The surface this binder covers is a mostly helical patch on a DUF6932 family protein from Staphylococcus, where hydrophobic side chains lie among polar and charged ones. The binder is a 70-residue minibinder that meets it mainly through its third and fourth helices and the loop between them.

Target sequence: MDFDDKGNLIGGILESDLEEVEQYLVLDFPNSITRKRNFEGLKLLIYTLKDLKLIEGVSKLWLDGSFCTNKNNPNDIDIVVLTKPFQEQGNTIFENGIKIRDVFIKHNLDLYFLPDFNVREEEKFEIINNHPGINDIKHFNELIKSEKLEYHAKYWMGQFGYDRLNNHKAIISIEGCELCD

Starting binder: GIREEFLEKLEKMVKEKKSLKEIGKYVKSFKRKNVKGDPELKSFVKRKVLVILFFNGSSEEIVEILDIVD

Structure prediction before any mutation:
């Protein structure tokens, strides 16, 4: 991971995992007094979701904010938790998002929750086949549009893909499958 | 073991609908006796408080008890 001359991560969406985040955004900042504690908060979230048997409901995490810059002492990690829609664990996470956010703000996480309707075509057919309230791919796509997912995704990309001065910065993306071991 | 003892006692207190004050007193006593100098046990205690109270407590109740662990 490399930073530009404004201190922002270089790239658009950087696919990563917890080991890389720890190495490049915690261990590579040996003089930081906040980054280790922030990452401990992230680990607490992940292990709590595992213990609750909800981690399978996480589609991916988007990490952003000053933690994803070269700032030595970011106060927290800004995270969008993208949940799997039409799935019990994902729905449980999303429905309890306010509680999760309120607890984990004390552990240096600034959490937001968004259902991830940007799924592979194969997954769309699996969802349709297992959900009797959804008739076909057309109905599925109409539900996605009615939930305004495209608008919310564009909103979050705009909030996270640029700093306060409108300079481009990367978003770190961790697939849910990277969290389930 | 000590981890199983903590979990069993915490579960029992929640099932018996003990007050937040009573649960906090137990967590404080357990922390004082066992957790000091053991960061992995501290993390275990925090996780189990979160798990046990997640569907049975408010965010305010959870935060109050977690502050005792810290």
């Amino acid at each position: 991971m490399d930073f530009d001359d404004k201190g922002n991560l270089i790239g658009g969406i950087l696919e990563s995992d917890l080991e890389e985040v720890e190495q490049y955004l915690v261990l590579d900042f040996p003089n930081s007094i906040t980054r280790k504690r922030n990452f401990e908060g992230l680990k607490l979230l992940i292990y709590t979701l595992k213990d609750l048997k909800l981690i399978e409901g996480v589609s991916k995490l988007w990490l952003d904010g000053s933690f994803c810059t070269n700032k030595n002492n970011p106060n927290d990690i800004d995270i969008v938790v993208l949940t799997k829609p039409f799935q019990e664990q994902g729905n449980t996470i999303f429905e309890n998002g306010i509680k999760i956010r309120d607890v984990f703000i004390k552990h240096n996480l600034d959490l937001y929750f968004l259902p991830d309707f940007n799924v592979r075509e194969e997954e769309k057919f699996e969802i349709i086949n297992n959900h009797p309230g959804i008739n076909d791919i057309k109905h599925f796509n109409e539900l996605i549009k009615s939930e305004k997912l495209e608008y919310h995704a564009k909103y979050w990309m705009g909030q996270f893909g640029y700093d306060r001065l409108n300079n481009h910065k990367a978003i770190i993306s961790i697939e849910g499958c990277e969290l389930c071991d | 073991g000590i981890r199983e003892e903590f979990l069993e006692k915490l579960e029992k207190m929640v099932k018996e609908k003990k007050s937040l004050k009573e649960i906090g007193k137990y967590v404080k006593s357990f922390k004082r006796k066992n957790v000091k100098g053991d960061p992995e046990l501290k993390s275990f205690v925090k996780r189990k408080v979160l798990v046990i109270l997640f569907f049975n407590g408010s965010s305010e109740e959870i935060v109050e008890i977690l502050d005792i662990v810290d």

All structures here are models, and every verdict on a mutation's effect on binding comes from calculation rather than experiment. Each variant is built on the incumbent, the best design so far, and compared with it.

What happens when R47H and F55Q are made together? The predicted effect is strongly negative. In the starting binder, R47 on helix 3 lies against target Y47 and forms a salt bridge with target D51, while the loop residue F55 touches target T92. The variant cannot be placed reliably on the target, and neither mutation can be blamed alone.

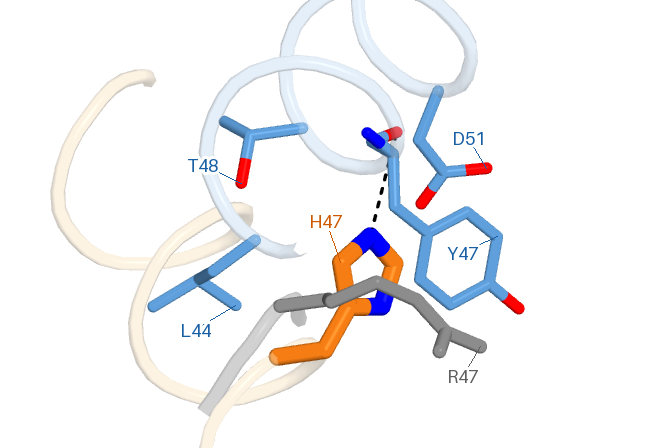
R47H near target L44, Y47, T48 and D51, with the old side chain gray, the new one orange and the target's residues blue, as in all close-ups. These views use one predicted model apiece and draw its polar contacts as dashes; some don't hold up in repeat predictions, and the text doesn't count them.

Does V63I, on helix 4, make a difference? The calculation is indifferent to it. Isoleucine meets target V103 and K106 just as valine does, so the extra carbon finds no new partner. The incumbent stays.

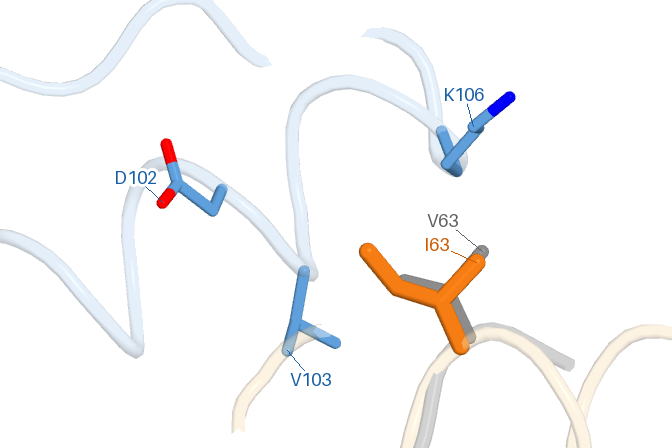
V63I beside target D102, V103 and K106.

How does L50M fare on helix 3? It underperforms in silico. Methionine keeps leucine's contacts with target L44 and T48 and adds F104, while binder R47 replaces K46 against target L44. A flexible, unbranched chain may fit this hydrophobic spot less snugly despite its reach.

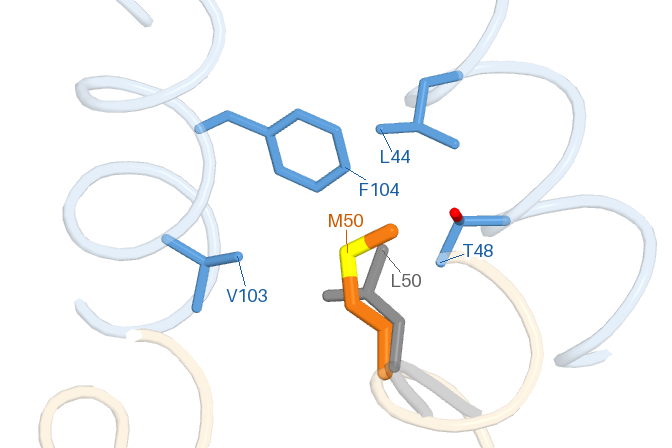
L50M among target L44, T48, V103 and F104.

What does F55L do on its own? It is predicted to weaken binding severely. Phenylalanine rests on target T92, whereas the leucine variant has no dependable docking position. The broad aromatic ring may supply something that a smaller hydrophobic group cannot.

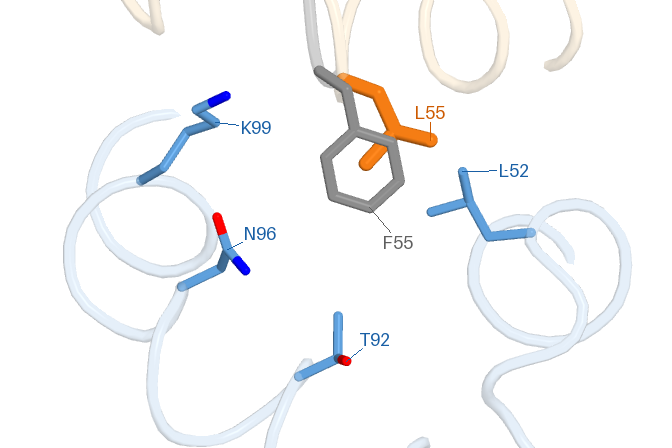
F55L with target L52, T92, N96 and K99.

And V51S combined with S59A? The pair is favored by the calculation and becomes the incumbent. On helix 3, valine touches target D51 and L52, while serine keeps only D51. On helix 4, S59 lies against target K99, while alanine just grazes K99, D102 and V103. Binder F55 also trades target T92 for L52. A hydroxyl may suit the neighboring aspartate better than a methyl does, but the credit cannot be divided between the mutations.

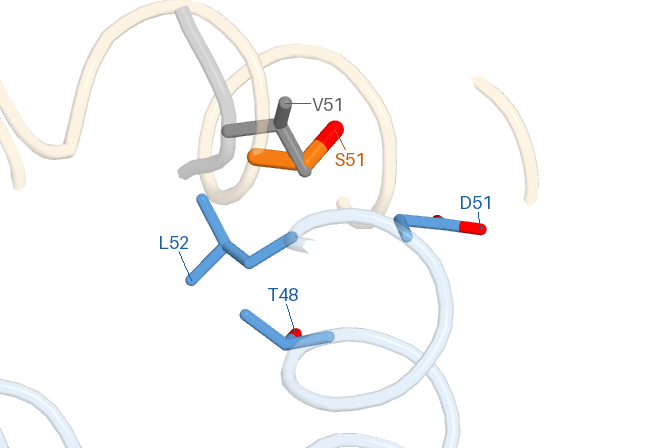
V51S next to target T48, D51 and L52.

What comes of R47V? It is predicted to strengthen binding and is carried forward. Arginine's salt bridge is gone, but valine nestles against target Y47 and D51. Binder S51 now hydrogen-bonds to that aspartate, K48 presses against it, and F55 regains target T92. A compact side chain may let its neighbors settle closer around D51.

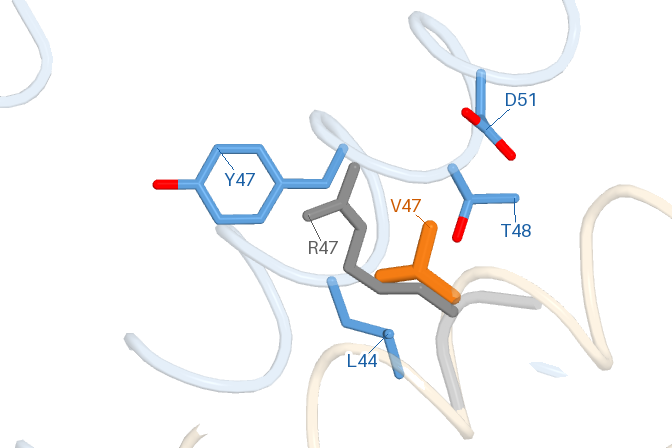
R47V with target L44, Y47, T48 and D51.

How does F55L behave in this newer background? Again it is disfavored, though less drastically. Phenylalanine spans target L52 and T92, whereas leucine only brushes K99. The ring seems to provide reach that leucine lacks, so F55 stays.

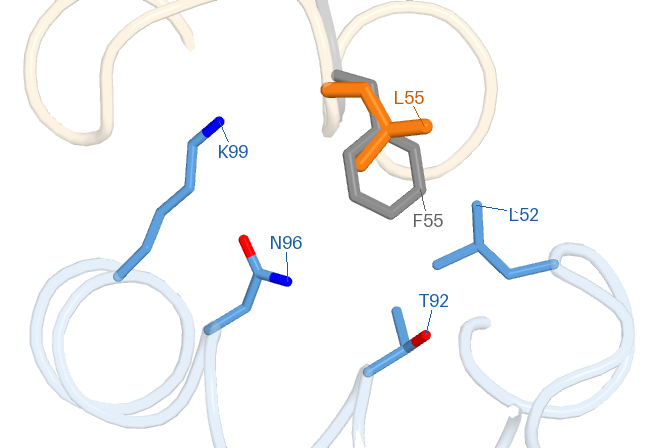
F55L in the newer design, with target L52, T92, N96 and K99.

What about K46V, on helix 3? The predicted effect is negative. Both side chains touch target L44, although binder F55 loses target T92 in the variant. The local contacts offer little explanation; valine's weaker preference for helices could contribute.

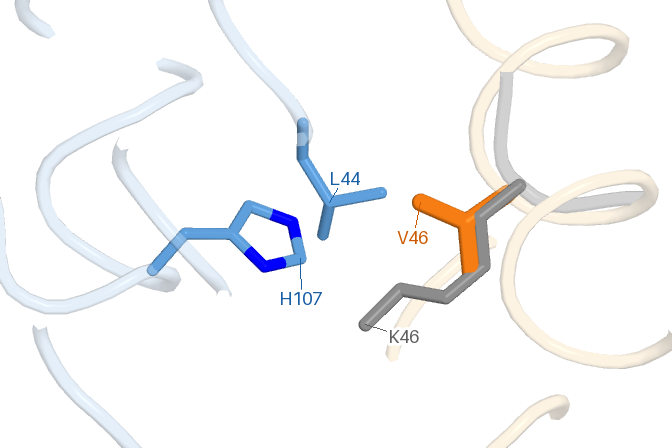
K46V near target L44 and H107.

What follows from V47A? This variant underperforms badly in silico. Alanine still touches target Y47 but no longer D51. Binder S51 loses its hydrogen bond, L50 parts from target T48, and F55 from target T92. Valine's methyl groups apparently help seat the whole helix.

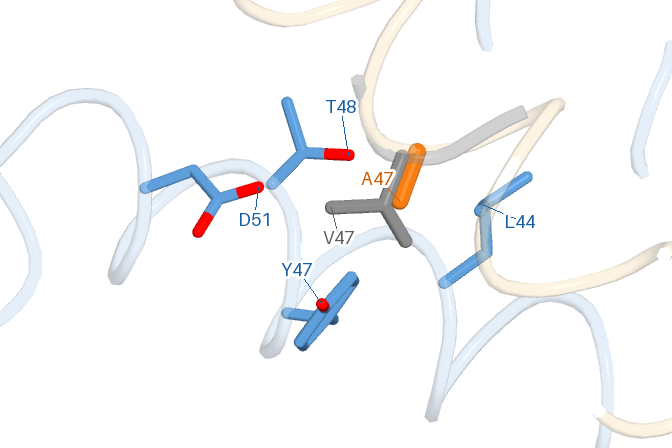
V47A beside target L44, Y47, T48 and D51.

How do S51K and D70E perform together? They are predicted to be very harmful. Serine hydrogen-bonds to target D51 and touches L52, but lysine only skims L52 and forms no salt bridge. At the binder's C-terminus, D70 grazes target H107, while glutamate finds no lasting partner. Binder K48 also loosens against target D51, and L50 leaves target F104. Crowding by lysine is plausible, though this pair does not isolate it.

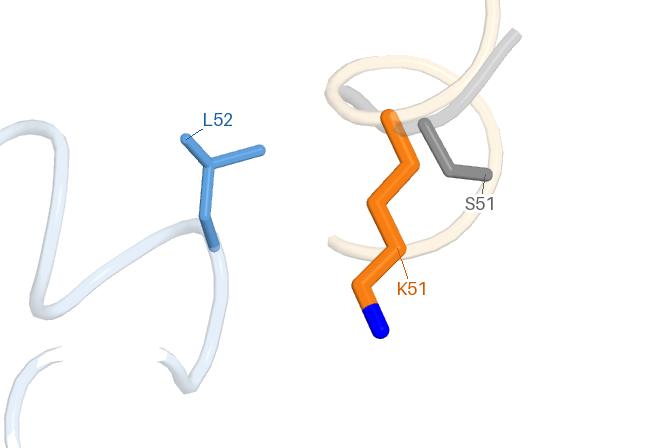
S51K near target L52, with the old binder laid onto the new pose.

What is the effect of I62T with L66M, both on helix 4? Together they are predicted to be harmless, and the incumbent is unchanged. Isoleucine lightly touches target K99 and V103, while threonine settles on V103. The faint contacts of position 66 move from target V103 and H107 to L44 and H107. Binder L53 gains a backbone hydrogen bond to target K99, while F54 exchanges side-chain contact with K99 for target L54. These shifts may simply offset each other.

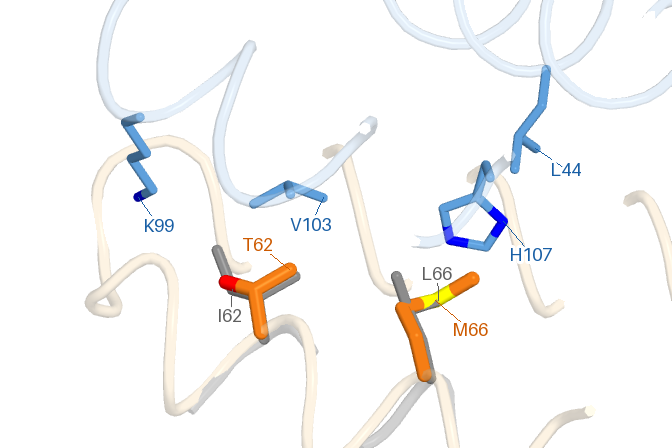
I62T and L66M with target L44, K99, V103 and H107.

What does the calculation make of L50I? It outperforms the incumbent in silico and replaces it. Leucine by now touches target L44, T48 and F104, and isoleucine adds V103. Binder K46 gains target H107, though F55 loses target T92. Since the two side chains are the same size, branching closer to the backbone probably gives a better fit between the target's helices.

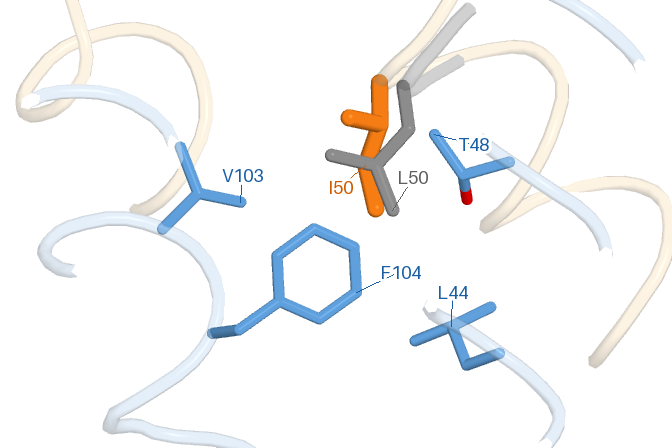
L50I among target L44, T48, V103 and F104.

Next, what does K48D do on helix 3? It is strongly disfavored by the calculation. Lysine leans on target D51 and forms a salt bridge with it, while aspartate holds no stable contact and the binder shifts position. Replacing attraction with repulsion between like charges is the likely cause.

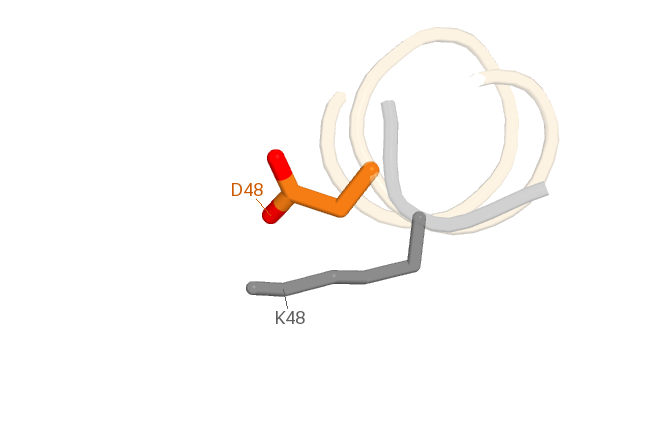
K48D, with the old binder laid onto the new pose and no target residue close enough to draw.

Does L53F, also on helix 3, change anything? The predicted effect is neutral, and it is not kept. Neither side chain consistently reaches the target. Elsewhere, binder F55 and A59 gain contact with target T92 and K99 respectively, while S51 sits less closely against target D51, with no apparent net benefit.

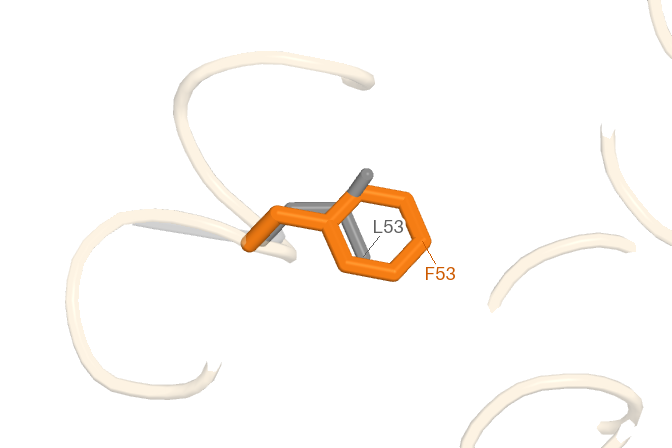
L53F, with no target residue close enough to draw.

And K25A, over on helix 2? It is predicted to leave binding about the same, so the incumbent stands. Neither lysine nor alanine engages the target here, which probably explains why the lost charge matters so little.

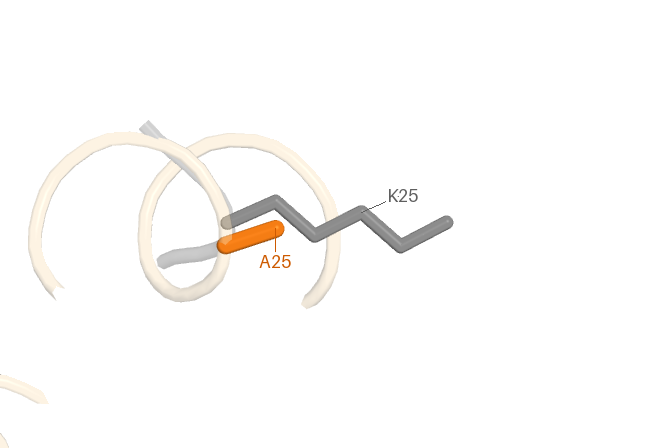
K25A, with no target residue within drawing range.

How does I50E turn out? It is predicted to weaken binding drastically. Isoleucine sits among target L44, T48, V103 and F104, but with glutamate the model finds no trustworthy arrangement of the complex. Burying a carboxylate in such nonpolar surroundings would cost it its water without offering a countercharge.

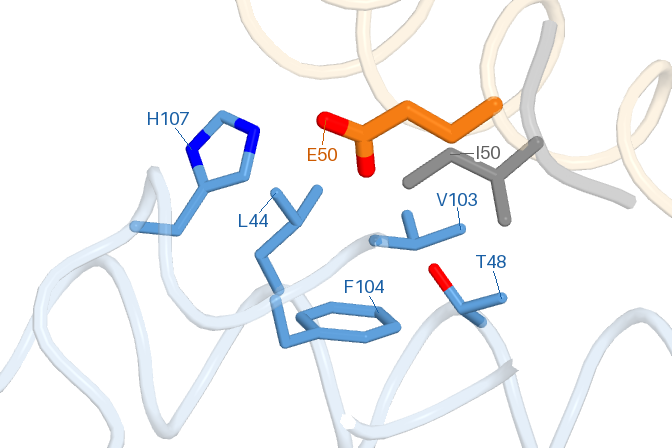
I50E with target L44, T48, V103, F104 and H107, the variant laid onto the earlier design's pose.

What about I65L, on helix 4? In silico it performs on a par with the incumbent and is not adopted. Neither residue makes lasting contact with the target. Binder F55 recovers target T92, a contact that comes and goes without consistently tracking the outcome.

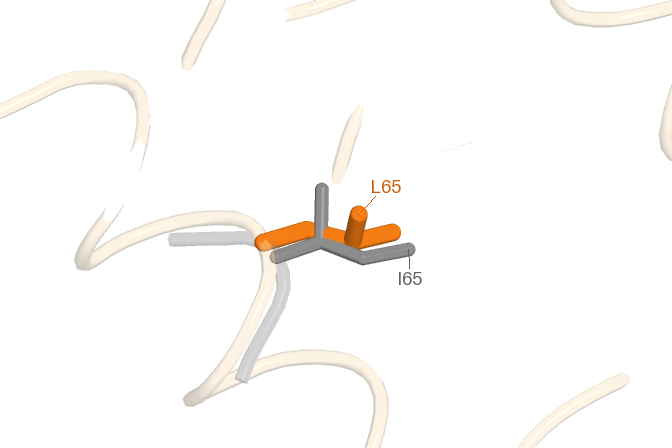
I65L, with no target residue near enough to be shown.

The best design overall carries R47V, L50I, V51S and S59A. It far outperforms the starting binder in silico, and its interface is modelled with confidence.

Final binder: GIREEFLEKLEKMVKEKKSLKEIGKYVKSFKRKNVKGDPELKSFVKVKVISILFFNGSAEEIVEILDIVD

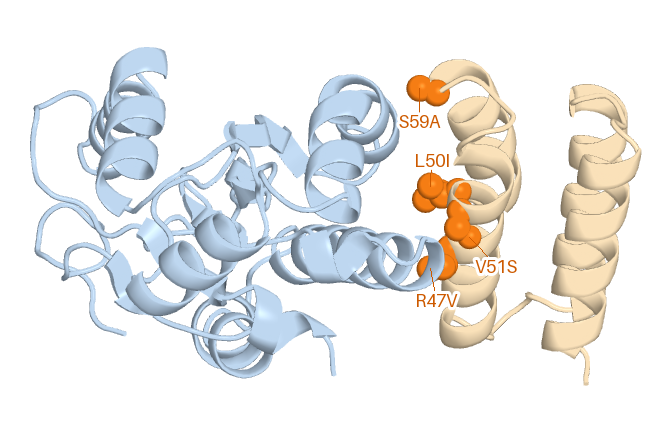
The whole final complex, with the target pale blue, the binder pale orange and side chains that differ from the start as orange spheres.

For this target, the predictions favor an interface carried by binder helix 3. Position 50 wants a branched hydrophobic side chain, best isoleucine among those tried, facing target L44, T48, V103 and F104. Position 47 does best with valine against target Y47 and D51. That aspartate is served by a positive charge at binder position 48 and a small hydroxyl at 51, although serine was only introduced alongside S59A. Lysine is preferred to valine at 46, and phenylalanine to leucine at 55. Binder F54, never mutated, covers target L52, N96, K99 and I100, and its backbone and that of G57 hydrogen-bond to K99. Helix 4 makes more tolerant contacts along target V103, K106 and H107, while binder positions 25, 53 and 65 are indifferent to the substitutions tried. The calculations argue against acidic residues at 48 or 50, methionine at 50, alanine at 47, loss of the ring at 55 and, less certainly, a long side chain at 51.